A phenylalanine on a loop, next to a helix rich in lysine and arginine, marks this site on the CRISPR-associated endoribonuclease Cas2 from Leptotrichiaceae. The binder is a nanobody, numbered sequentially along its chain rather than by an antibody scheme. All structures and outcomes described here are predicted by computation, not measured.

Target sequence: MRLLVYFDLPVSTKLERKQAQDFRKNLLSEGFIMMQFSCYSRFCRNDAESSKYFNRVKKLSNKLSGGEVRILKITNKQYENMLILVKEPKLSEIKLSKNPLVIF

Starting nanobody: EVQLVESGGGLVQAGGSLRLSCAASGFTISDYSGYWYRQAPGKEREWVAAISDDGDADYADSVKGRFTISRDNSKNTVYLQMNSLKPEDTAVYYCNVQKELGGGSYEFYWGQGTQVTVSS

Modelled complex:
């Protein structure tokens, strides 16, 4: 089972920027991985673990003064069947250096 | 040209220390959050440490107490001090920096990686 956390956070003020950075770091500390800039996922072994981390994300979101946070539970099969259709970097993203990484 | 370049990797015996550097050029890192990731052969890339633009740090449980992320904005660089190294720390280490611009816009840069090998 996987939890998906999807969010859109304001960053107009220094406090809002701090809250957004803290939310991302706290998701990583709770074992979430970044799928996309504002989409994080976590593997959960069973319903008890998924409920535990669902509640932890709710607690983390209470520290936010604005924005939107969405949480979705999906099966491992649904996650494995996810299509990745476009992988071109955006203008705001930087490619690896001249010597691309090769992993075998 | 915008670049993010890791350095300081190498071969070290278990229990040893290394300091990785992640130097930015072509942009100013002071507004960015910094991240270290690592990837061992045949494994998925995993998060290691993060540091906010104000210096607050967080760590993966596997490295907490052994690794320290830091930044020096005057040198435009993010660091990872790795102490008490173990063979399971062997990986390519990647630096990543991120900045939200608002309205769903962001800046997001990766380095090419630096190899760390810990021998038993």
């Amino acid at each position: 089972m996987r939890l998906l956390v999807y969010f859109d956070l304001p960053v107009s003020t220094k406090l809002e920027r701090k809250q957004a950075q803290d939310f991302r770091k706290n998701l990583l500390s709770e074992g979430f991985i970044m799928m996309q800039f504002s989409c994080y996922s976590r593997f959960c072994r069973n319903d008890a673990e998924s409920s535990k981390y669902f509640n932890r994300v709710k607690k983390l979101s209470n520290k936010l003064s604005g924005g939107e946070v969405r949480i979705l539970k999906i099966t491992n099969k649904q996650y494995e069947n996810m299509l990745i259709l476009v992988k071109e970097p955006k203008l705001s993203e930087i490619k690896l250096s001249k010597n691309p990484l090769v992993i075998f | 040209e915008v670049q993010l370049v890791e350095s300081g990797g190498g071969l070290v015996q278990a229990g040893g220390s290394l300091r990785l550097s992640c130097a930015a050029s072509g942009f100013t890192i002071s507004d960015y959050s910094g991240y270290w990731y690592r990837q061992a052969p045949g494994k998925e890339r995993e998060w290691v440490a993060a540091i906010s633009d104000d210096g607050d740090a967080d760590y993966a449980d596997s490295v907490k107490g052994r690794f320290t992320i830091s930044r020096d904005n005057s040198k435009n660089t993010v660091y990872l001090q790795m102490n008490s190294l173990k063979p399971e720390d062997t990986a390519v280490y990647y630096c990543n920096v991120q900045k939200e611009l608002g309205g769903g816009s962001y800046e997001f840069y990766w380095g090419q990686g630096t190899q760390v090998t810990v021998s038993s």

Each variant carries substitutions in the binder and is compared with the working design, initially the starting nanobody.

## Variant 1: position 35

Tyr35Thr shortens a CDR1 residue that rests against target Leu28. The substitution is expected to reduce affinity sharply, and the complex cannot be modelled reliably. Threonine is probably too short to cover the leucine as the aromatic ring does.

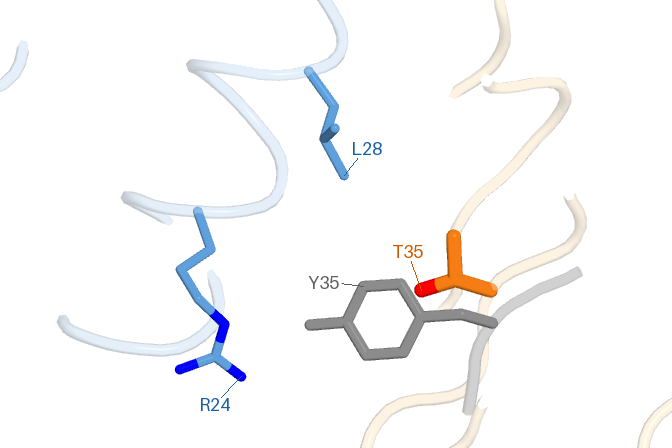
Tyr35Thr near target Arg24 and Leu28, with the old side chain gray, the new one orange and target residues blue. Dashes in these pictures mark polar contacts in a single prediction; some don't hold up in repeat predictions, and the text doesn't count them.

## Variant 2: positions 100, 106 and 107

Glu100Arg/Tyr106Phe/Glu107Asp alters CDR3. Glu100 contacts target Val11 and Phe37 and forms a salt bridge with Arg24. Tyr106 touches target Phe37 and Glu93 and hydrogen-bonds to Ser92 and Glu93, while Glu107 grazes Ser92.

This variant badly underperforms in silico, with no dependable binding mode. Placing arginine opposite Arg24 plausibly turns attraction into repulsion, although the other substitutions may contribute.

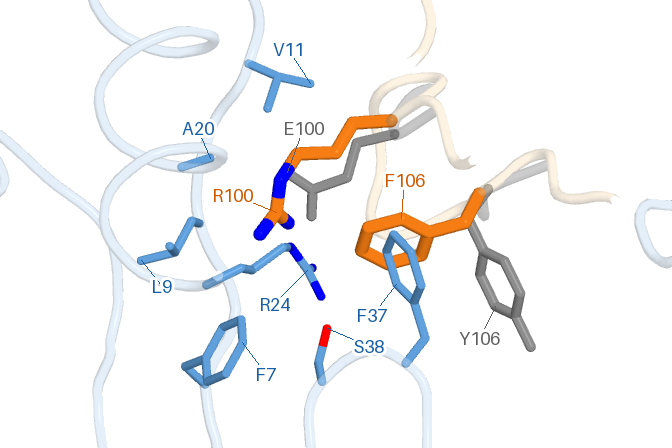
Tyr106Phe and Glu100Arg, superposed on the earlier pose, near target Val11, Arg24 and Phe37.

## Variant 3: positions 53, 57 and 58

Asp53Tyr/Ala57Thr/Asp58Phe falls in CDR2, where Asp53 hydrogen-bonds to target Gln21, Ala57 brushes Lys25, and Asp58 pairs with that lysine's charge. A large reduction in affinity is expected, and no trustworthy complex emerges. Removing two acids that face a basic helix may be costly, but the individual effects cannot be separated.

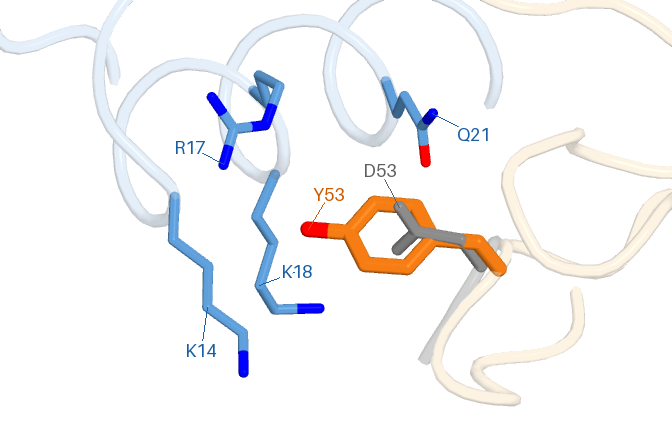
Asp53Tyr beside target Lys14, Arg17, Lys18 and Gln21.

## Variant 4: position 106

Tyr106Trp enlarges the CDR3 ring that lies against target Phe37 and hydrogen-bonds to Ser92 and Glu93. In silico, it falls far below the working design, and its placement on the target is uncertain. The bulkier indole may not fit between these target loops.

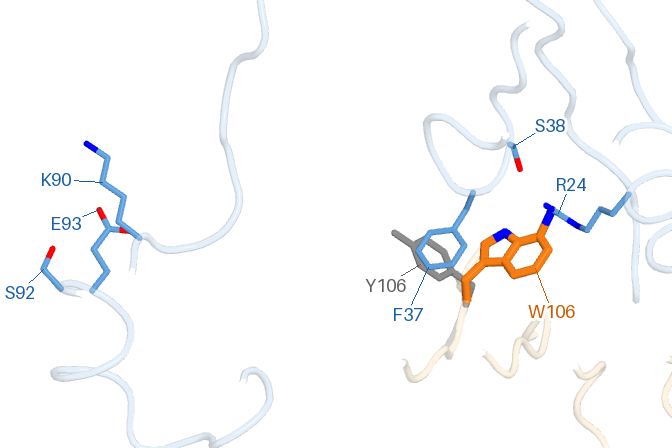
Tyr106Trp among target Phe37, Ser92 and Glu93.

## Variant 5: position 53

Asp53Phe replaces the CDR2 aspartate whose contacts are confined to target Gln21. It is expected to enhance affinity and becomes the working design.

Phe53 keeps the backbone hydrogen bond to Gln21 and extends along target Lys14, Arg17 and Lys18. These basic side chains have long hydrocarbon stems, which probably give the ring a surface to bury. Elsewhere, binder Asp31 gains a backbone hydrogen bond to Gln21 and binder Trp110 reaches target Val102, while binder Asp56 loses its bond to Lys25.

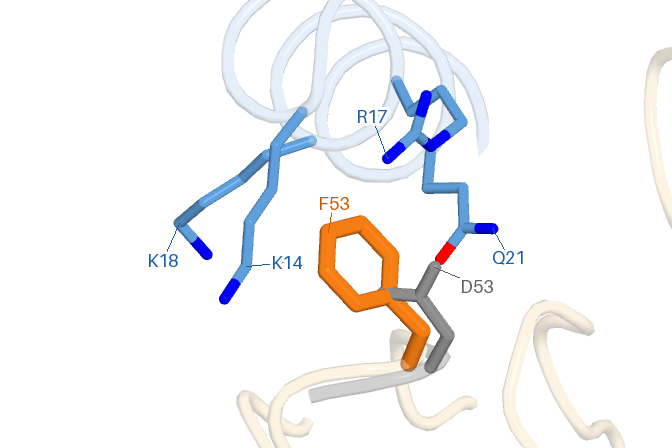
Asp53Phe beside target Lys14, Arg17, Lys18 and Gln21.

## Variant 6: positions 57, 105 and 108

Ala57Gly/Ser105Glu/Phe108Leu spans CDR2 and CDR3. Ala57 and Ser105 only skim target Lys25 and Ser92, respectively, whereas Phe108 sits against Met34 and Phe37. The combination outperforms the working design in silico and is carried forward.

Gly57 and Leu108 touch the target lightly, and Glu105 makes no persistent contact. The binder repositions: its Ser52 hydrogen-bonds to target Lys18, its Asp56 regains the backbone bond to Lys25, and its Trp110 leaves Val102. The gain may come from this reseating and cannot be assigned to one substitution.

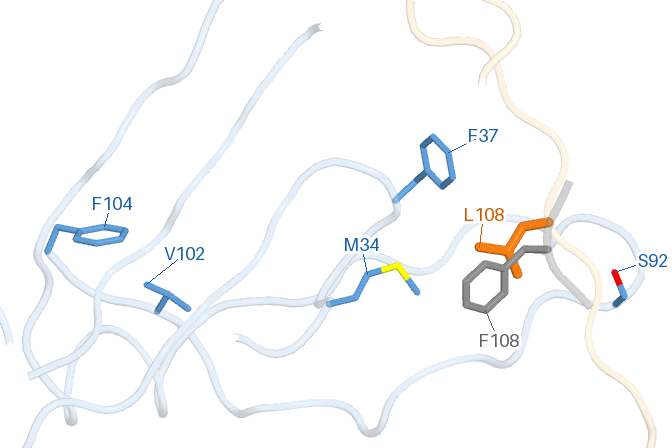
Phe108Leu near target Met34 and Phe37.

## Variant 7: position 58

Asp58Phe removes the CDR2 carboxylate that forms a salt bridge with target Lys25. Affinity is expected to fall. The ring contacts target Lys25 and Asn26, but binder Ser52 loses touch with Lys25. A bulky nonpolar group seems a poor exchange for the charge pair on this polar stretch.

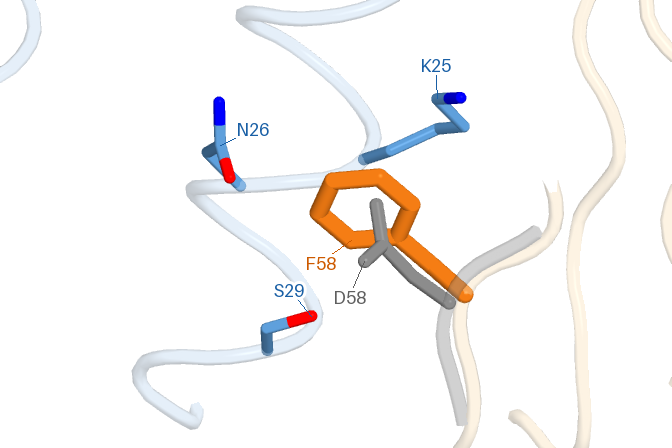
Asp58Phe near target Lys25, Asn26 and Ser29.

## Variant 8: position 108

Leu108Arg changes a CDR3 residue in light contact with target Met34 and Phe37. The variant underperforms by a wide margin in silico and yields no reliable pose. A positive charge is probably ill suited to these nonpolar neighbours, with target Arg24 also nearby.

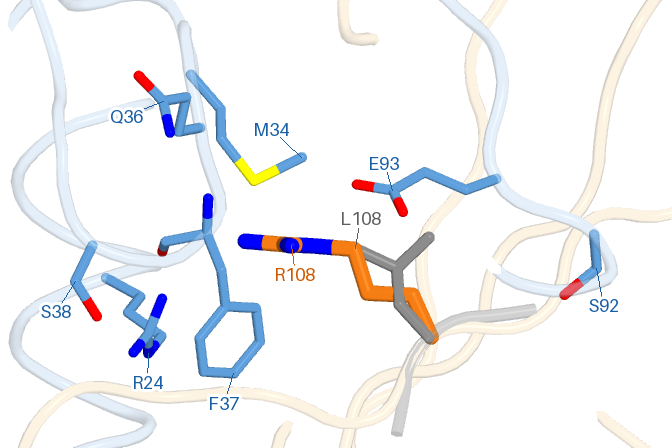
Leu108Arg, superposed on the earlier pose, near target Arg24, Met34 and Phe37.

## Variant 9: positions 33, 53 and 58

Ser33Trp/Phe53Tyr/Asp58Phe affects the CDR1 serine touching target Gln21, the ring spanning Lys14 to Gln21, and the partner of Lys25. Together, they are expected to reduce affinity greatly.

The pose shifts. Trp33 spreads across target Gln21, Arg24, Lys25, Leu28 and Phe37, and Phe58 meets Lys25 and Leu28, but Tyr53 retains only Gln21. Binder Tyr35 leaves Leu28 for Met34. The added bulk may displace existing contacts rather than supplement them.

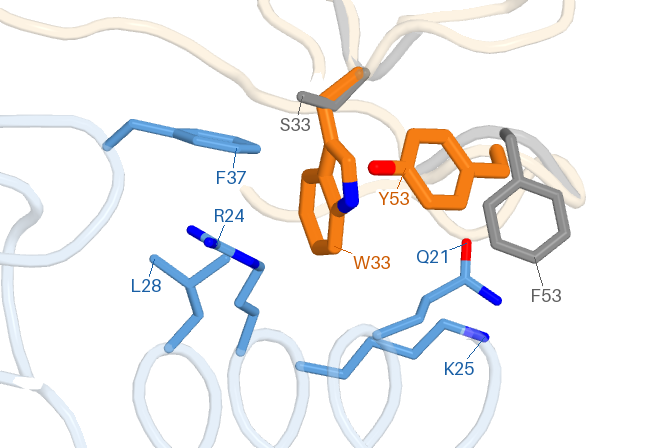
Phe53Tyr and Ser33Trp near target Gln21, Arg24, Lys25, Leu28 and Phe37, with the previous binder superposed on the new pose.

## Variant 10: positions 53, 106 and 108

Phe53Asp/Tyr106Phe/Leu108Asp restores the original residue in place of the ring on the target's basic helix. It also alters Tyr106, which now contacts only target Phe37, and Leu108, at the edge of Met34 and Phe37. The result is a steep decline in silico.

In a shifted pose, Asp53 reaches only Gln21, Phe106 stays on Phe37, and Asp108 disengages. Reversing the gain of variant 5 probably accounts for part of the loss, and a charge near the nonpolar patch may add to it.

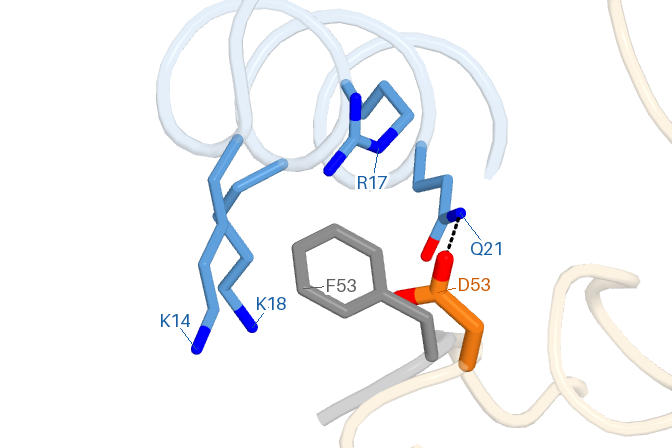
Phe53Asp beside target Lys14, Arg17, Lys18 and Gln21.

## Variant 11: position 98

Gln98Met replaces a CDR3 amide lying against target Phe37. This substitution is expected to reduce affinity. Methionine keeps Phe37 and adds target Met34, so the contacts alone do not explain the decline.

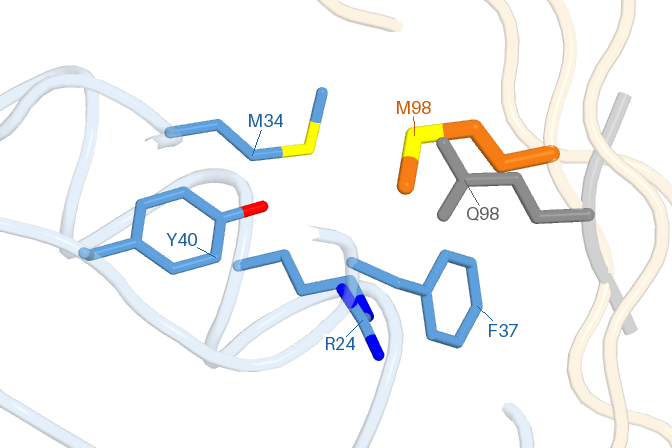
Gln98Met near target Arg24, Met34, Phe37 and Tyr40.

## Variant 12: position 50

Ala50Glu puts an acid where a small CDR2 side chain abuts target Lys25. The variant strongly underperforms in silico, and no credible complex is obtained. Despite the complementary charge, there is probably too little room for glutamate.

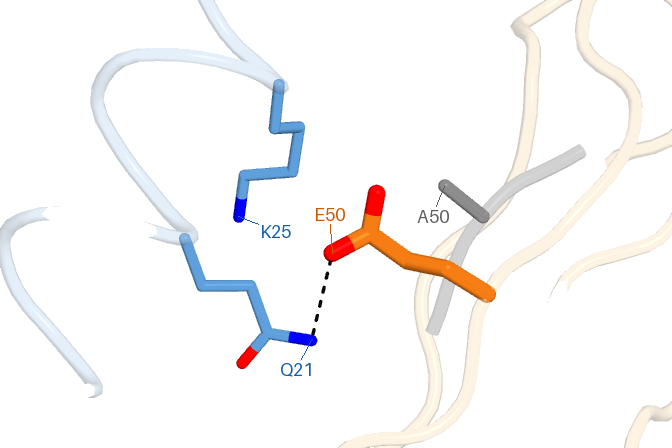
Ala50Glu near target Gln21 and Lys25.

## Variant 13: position 106

Tyr106Gly removes the side chain resting on target Phe37. Predicted affinity is essentially unchanged, and the working design is retained.

Gly106 only grazes target Phe37 and Glu93. As the pose adjusts, binder Gly103 and Gly104 form backbone hydrogen bonds to target Asp8, and binder Glu100 reaches Ala20. These contacts may compensate for the missing ring.

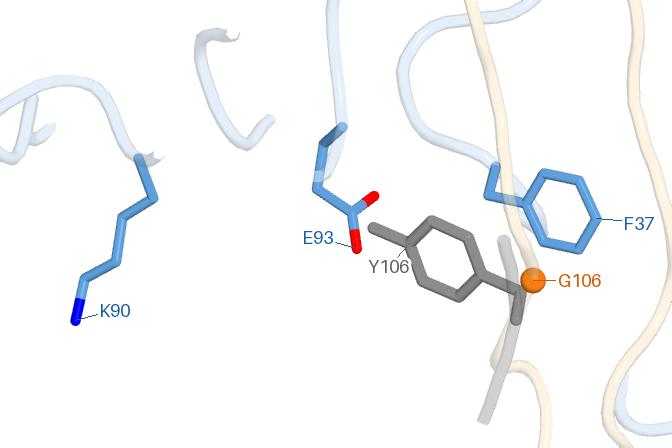
Tyr106Gly near target Phe37, Lys90 and Glu93.

## Variant 14: positions 56, 100 and 108

Asp56Glu/Glu100Trp/Leu108His changes the salt-bridge partners of target Lys18 and Arg24, respectively, and the leucine bordering Met34 and Phe37. Affinity is expected to drop substantially, and the binding mode is unresolved. As in variant 2, the Arg24 charge pair is removed, a plausible cause that neither variant isolates.

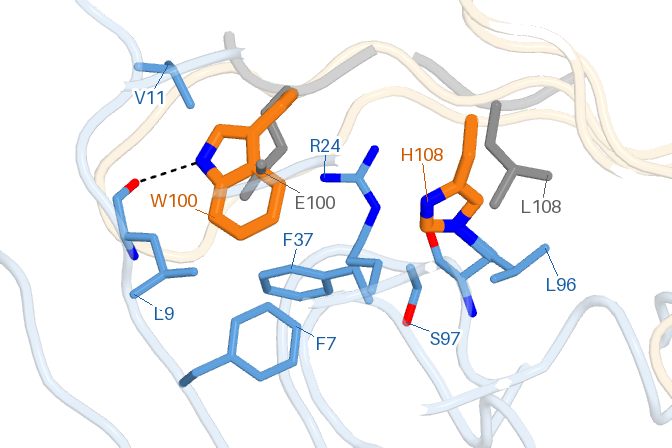
Glu100Trp and Leu108His near target Val11, Arg24 and Phe37.

## Variant 15: position 106

Tyr106Gln exchanges the ring on target Phe37 for a flexible amide. It underperforms the working design in silico.

Gln106 touches Phe37 and hydrogen-bonds to target Arg24, but the pose moves and binder Gln98 and Glu100 both lose Phe37. Since glycine is tolerated here, this disturbance is a likelier cause than the absence of the ring.

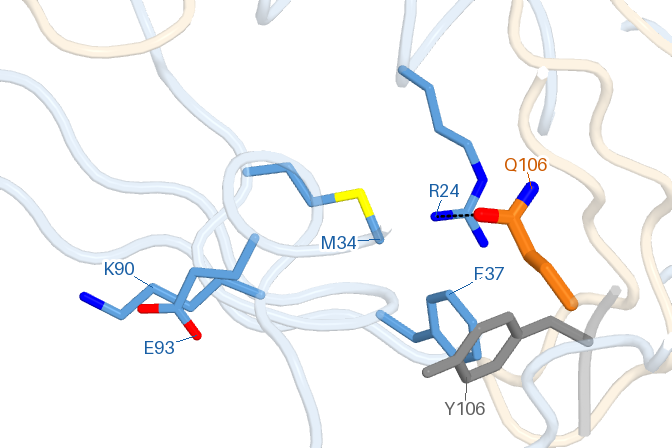
Tyr106Gln near target Arg24, Met34 and Phe37.

## Variant 16: positions 33, 56 and 58

Ser33Thr/Asp56Ile/Asp58Ser modifies the serine on target Gln21 and the acids paired with Lys18 and Lys25. Asp56 also lies close to the like-charged target Asp22. The variant performs on a par with the working design in silico and is not adopted.

Both salt bridges disappear, but Thr33 hydrogen-bonds to Gln21, binder Ser52 moves its hydrogen bond from Lys18 to Lys25, and the repulsion from Asp22 is gone. These effects may cancel. Ser58 still touches Lys25, suggesting that bulk contributes to the cost of Asp58Phe.

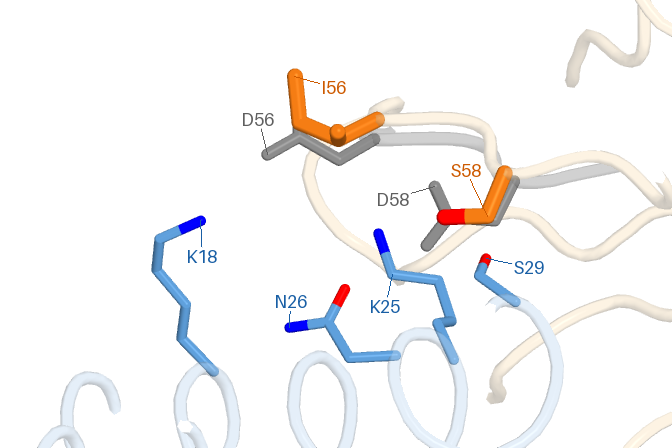
Asp58Ser and Asp56Ile near target Lys18, Lys25 and Asn26.

## Variant 17: position 98

Gln98Leu introduces a branched hydrocarbon at the CDR3 position next to target Phe37. A marked reduction in affinity is expected. Leucine contacts target Arg24 and Phe37 in an altered pose. As methionine also underperforms, the amide's polarity or shape may matter, although it makes no evident hydrogen bond to the target.

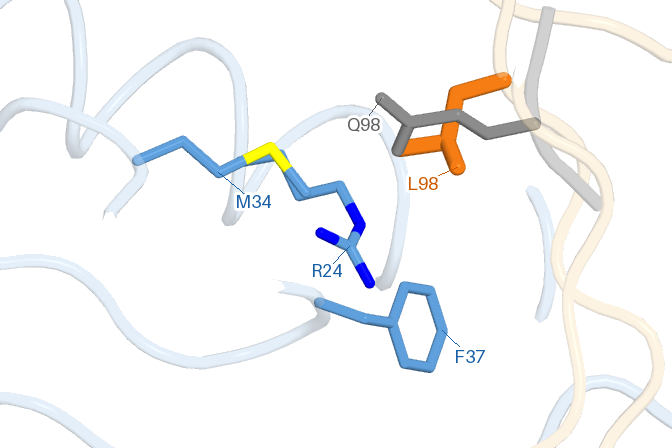
Gln98Leu near target Arg24, Met34 and Phe37.

## Variant 18: position 109

Tyr109Ile changes a CDR3 residue that initially touched target Ile94 but has no lasting contact in the working design. No appreciable change in affinity is expected, and tyrosine is kept. Isoleucine likewise stays off the target, which probably explains the indifference.

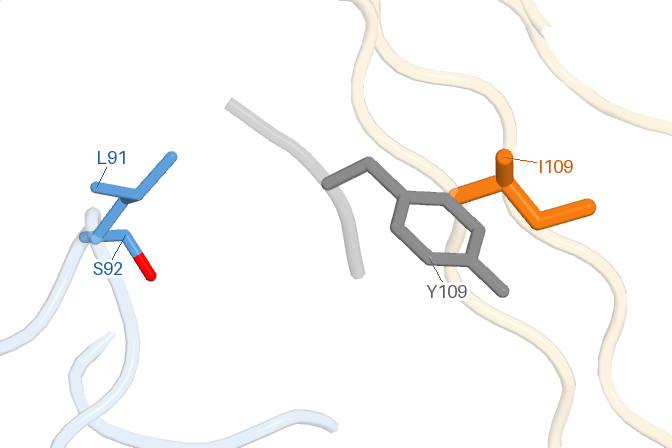
Tyr109Ile near target Leu91 and Ser92.

## The final design and the target's preferences

The best design overall is variant 6, carrying Asp53Phe/Ala57Gly/Ser105Glu/Phe108Leu. It far outperforms the starting nanobody in silico, and its interface is predicted with confidence.

Final nanobody: EVQLVESGGGLVQAGGSLRLSCAASGFTISDYSGYWYRQAPGKEREWVAAISFDGDGDYADSVKGRFTISRDNSKNTVYLQMNSLKPEDTAVYYCNVQKELGGGEYELYWGQGTQVTVSS

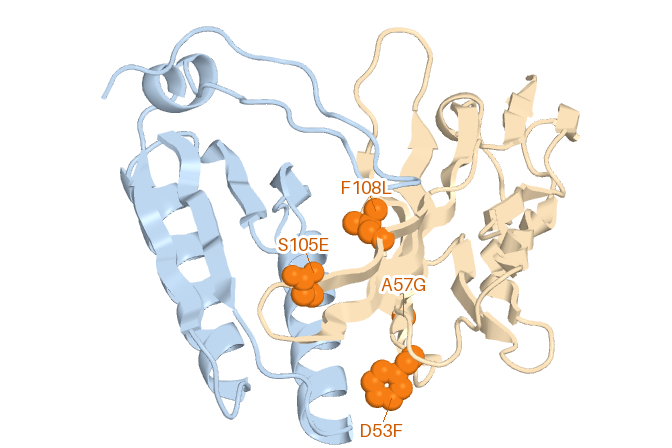
The final complex, with the target pale blue, the binder pale orange and side chains that differ from the start shown as orange spheres.

Along the target's basic helix, the predictions favor phenylalanine at binder position 53, covering Lys14, Arg17, Lys18 and Gln21. They also favor tyrosine at 35, which joins framework Trp47 on target Leu28, and a small residue at 50 against Lys25. Binder Asp54, Asp56 and Asp58 supply salt bridges to the lysines, although the latter two can be exchanged without predicted loss alongside Ser33Thr.

Around target Phe37, the predictions favor glutamine at binder position 98, glutamate at 100 paired with Arg24, and a nonpolar residue at 108. The evidence for Glu100 comes only from combined substitutions. Position 106 accepts tyrosine or glycine, and 109 tolerates isoleucine.

The predictions argue against shortening Tyr35, glutamate at 50, phenylalanine at 58, methionine or leucine at 98, tryptophan or glutamine at 106, and charge at 108. Additional contacts do not by themselves improve predicted affinity, particularly when they displace existing ones at target Leu28 or Phe37.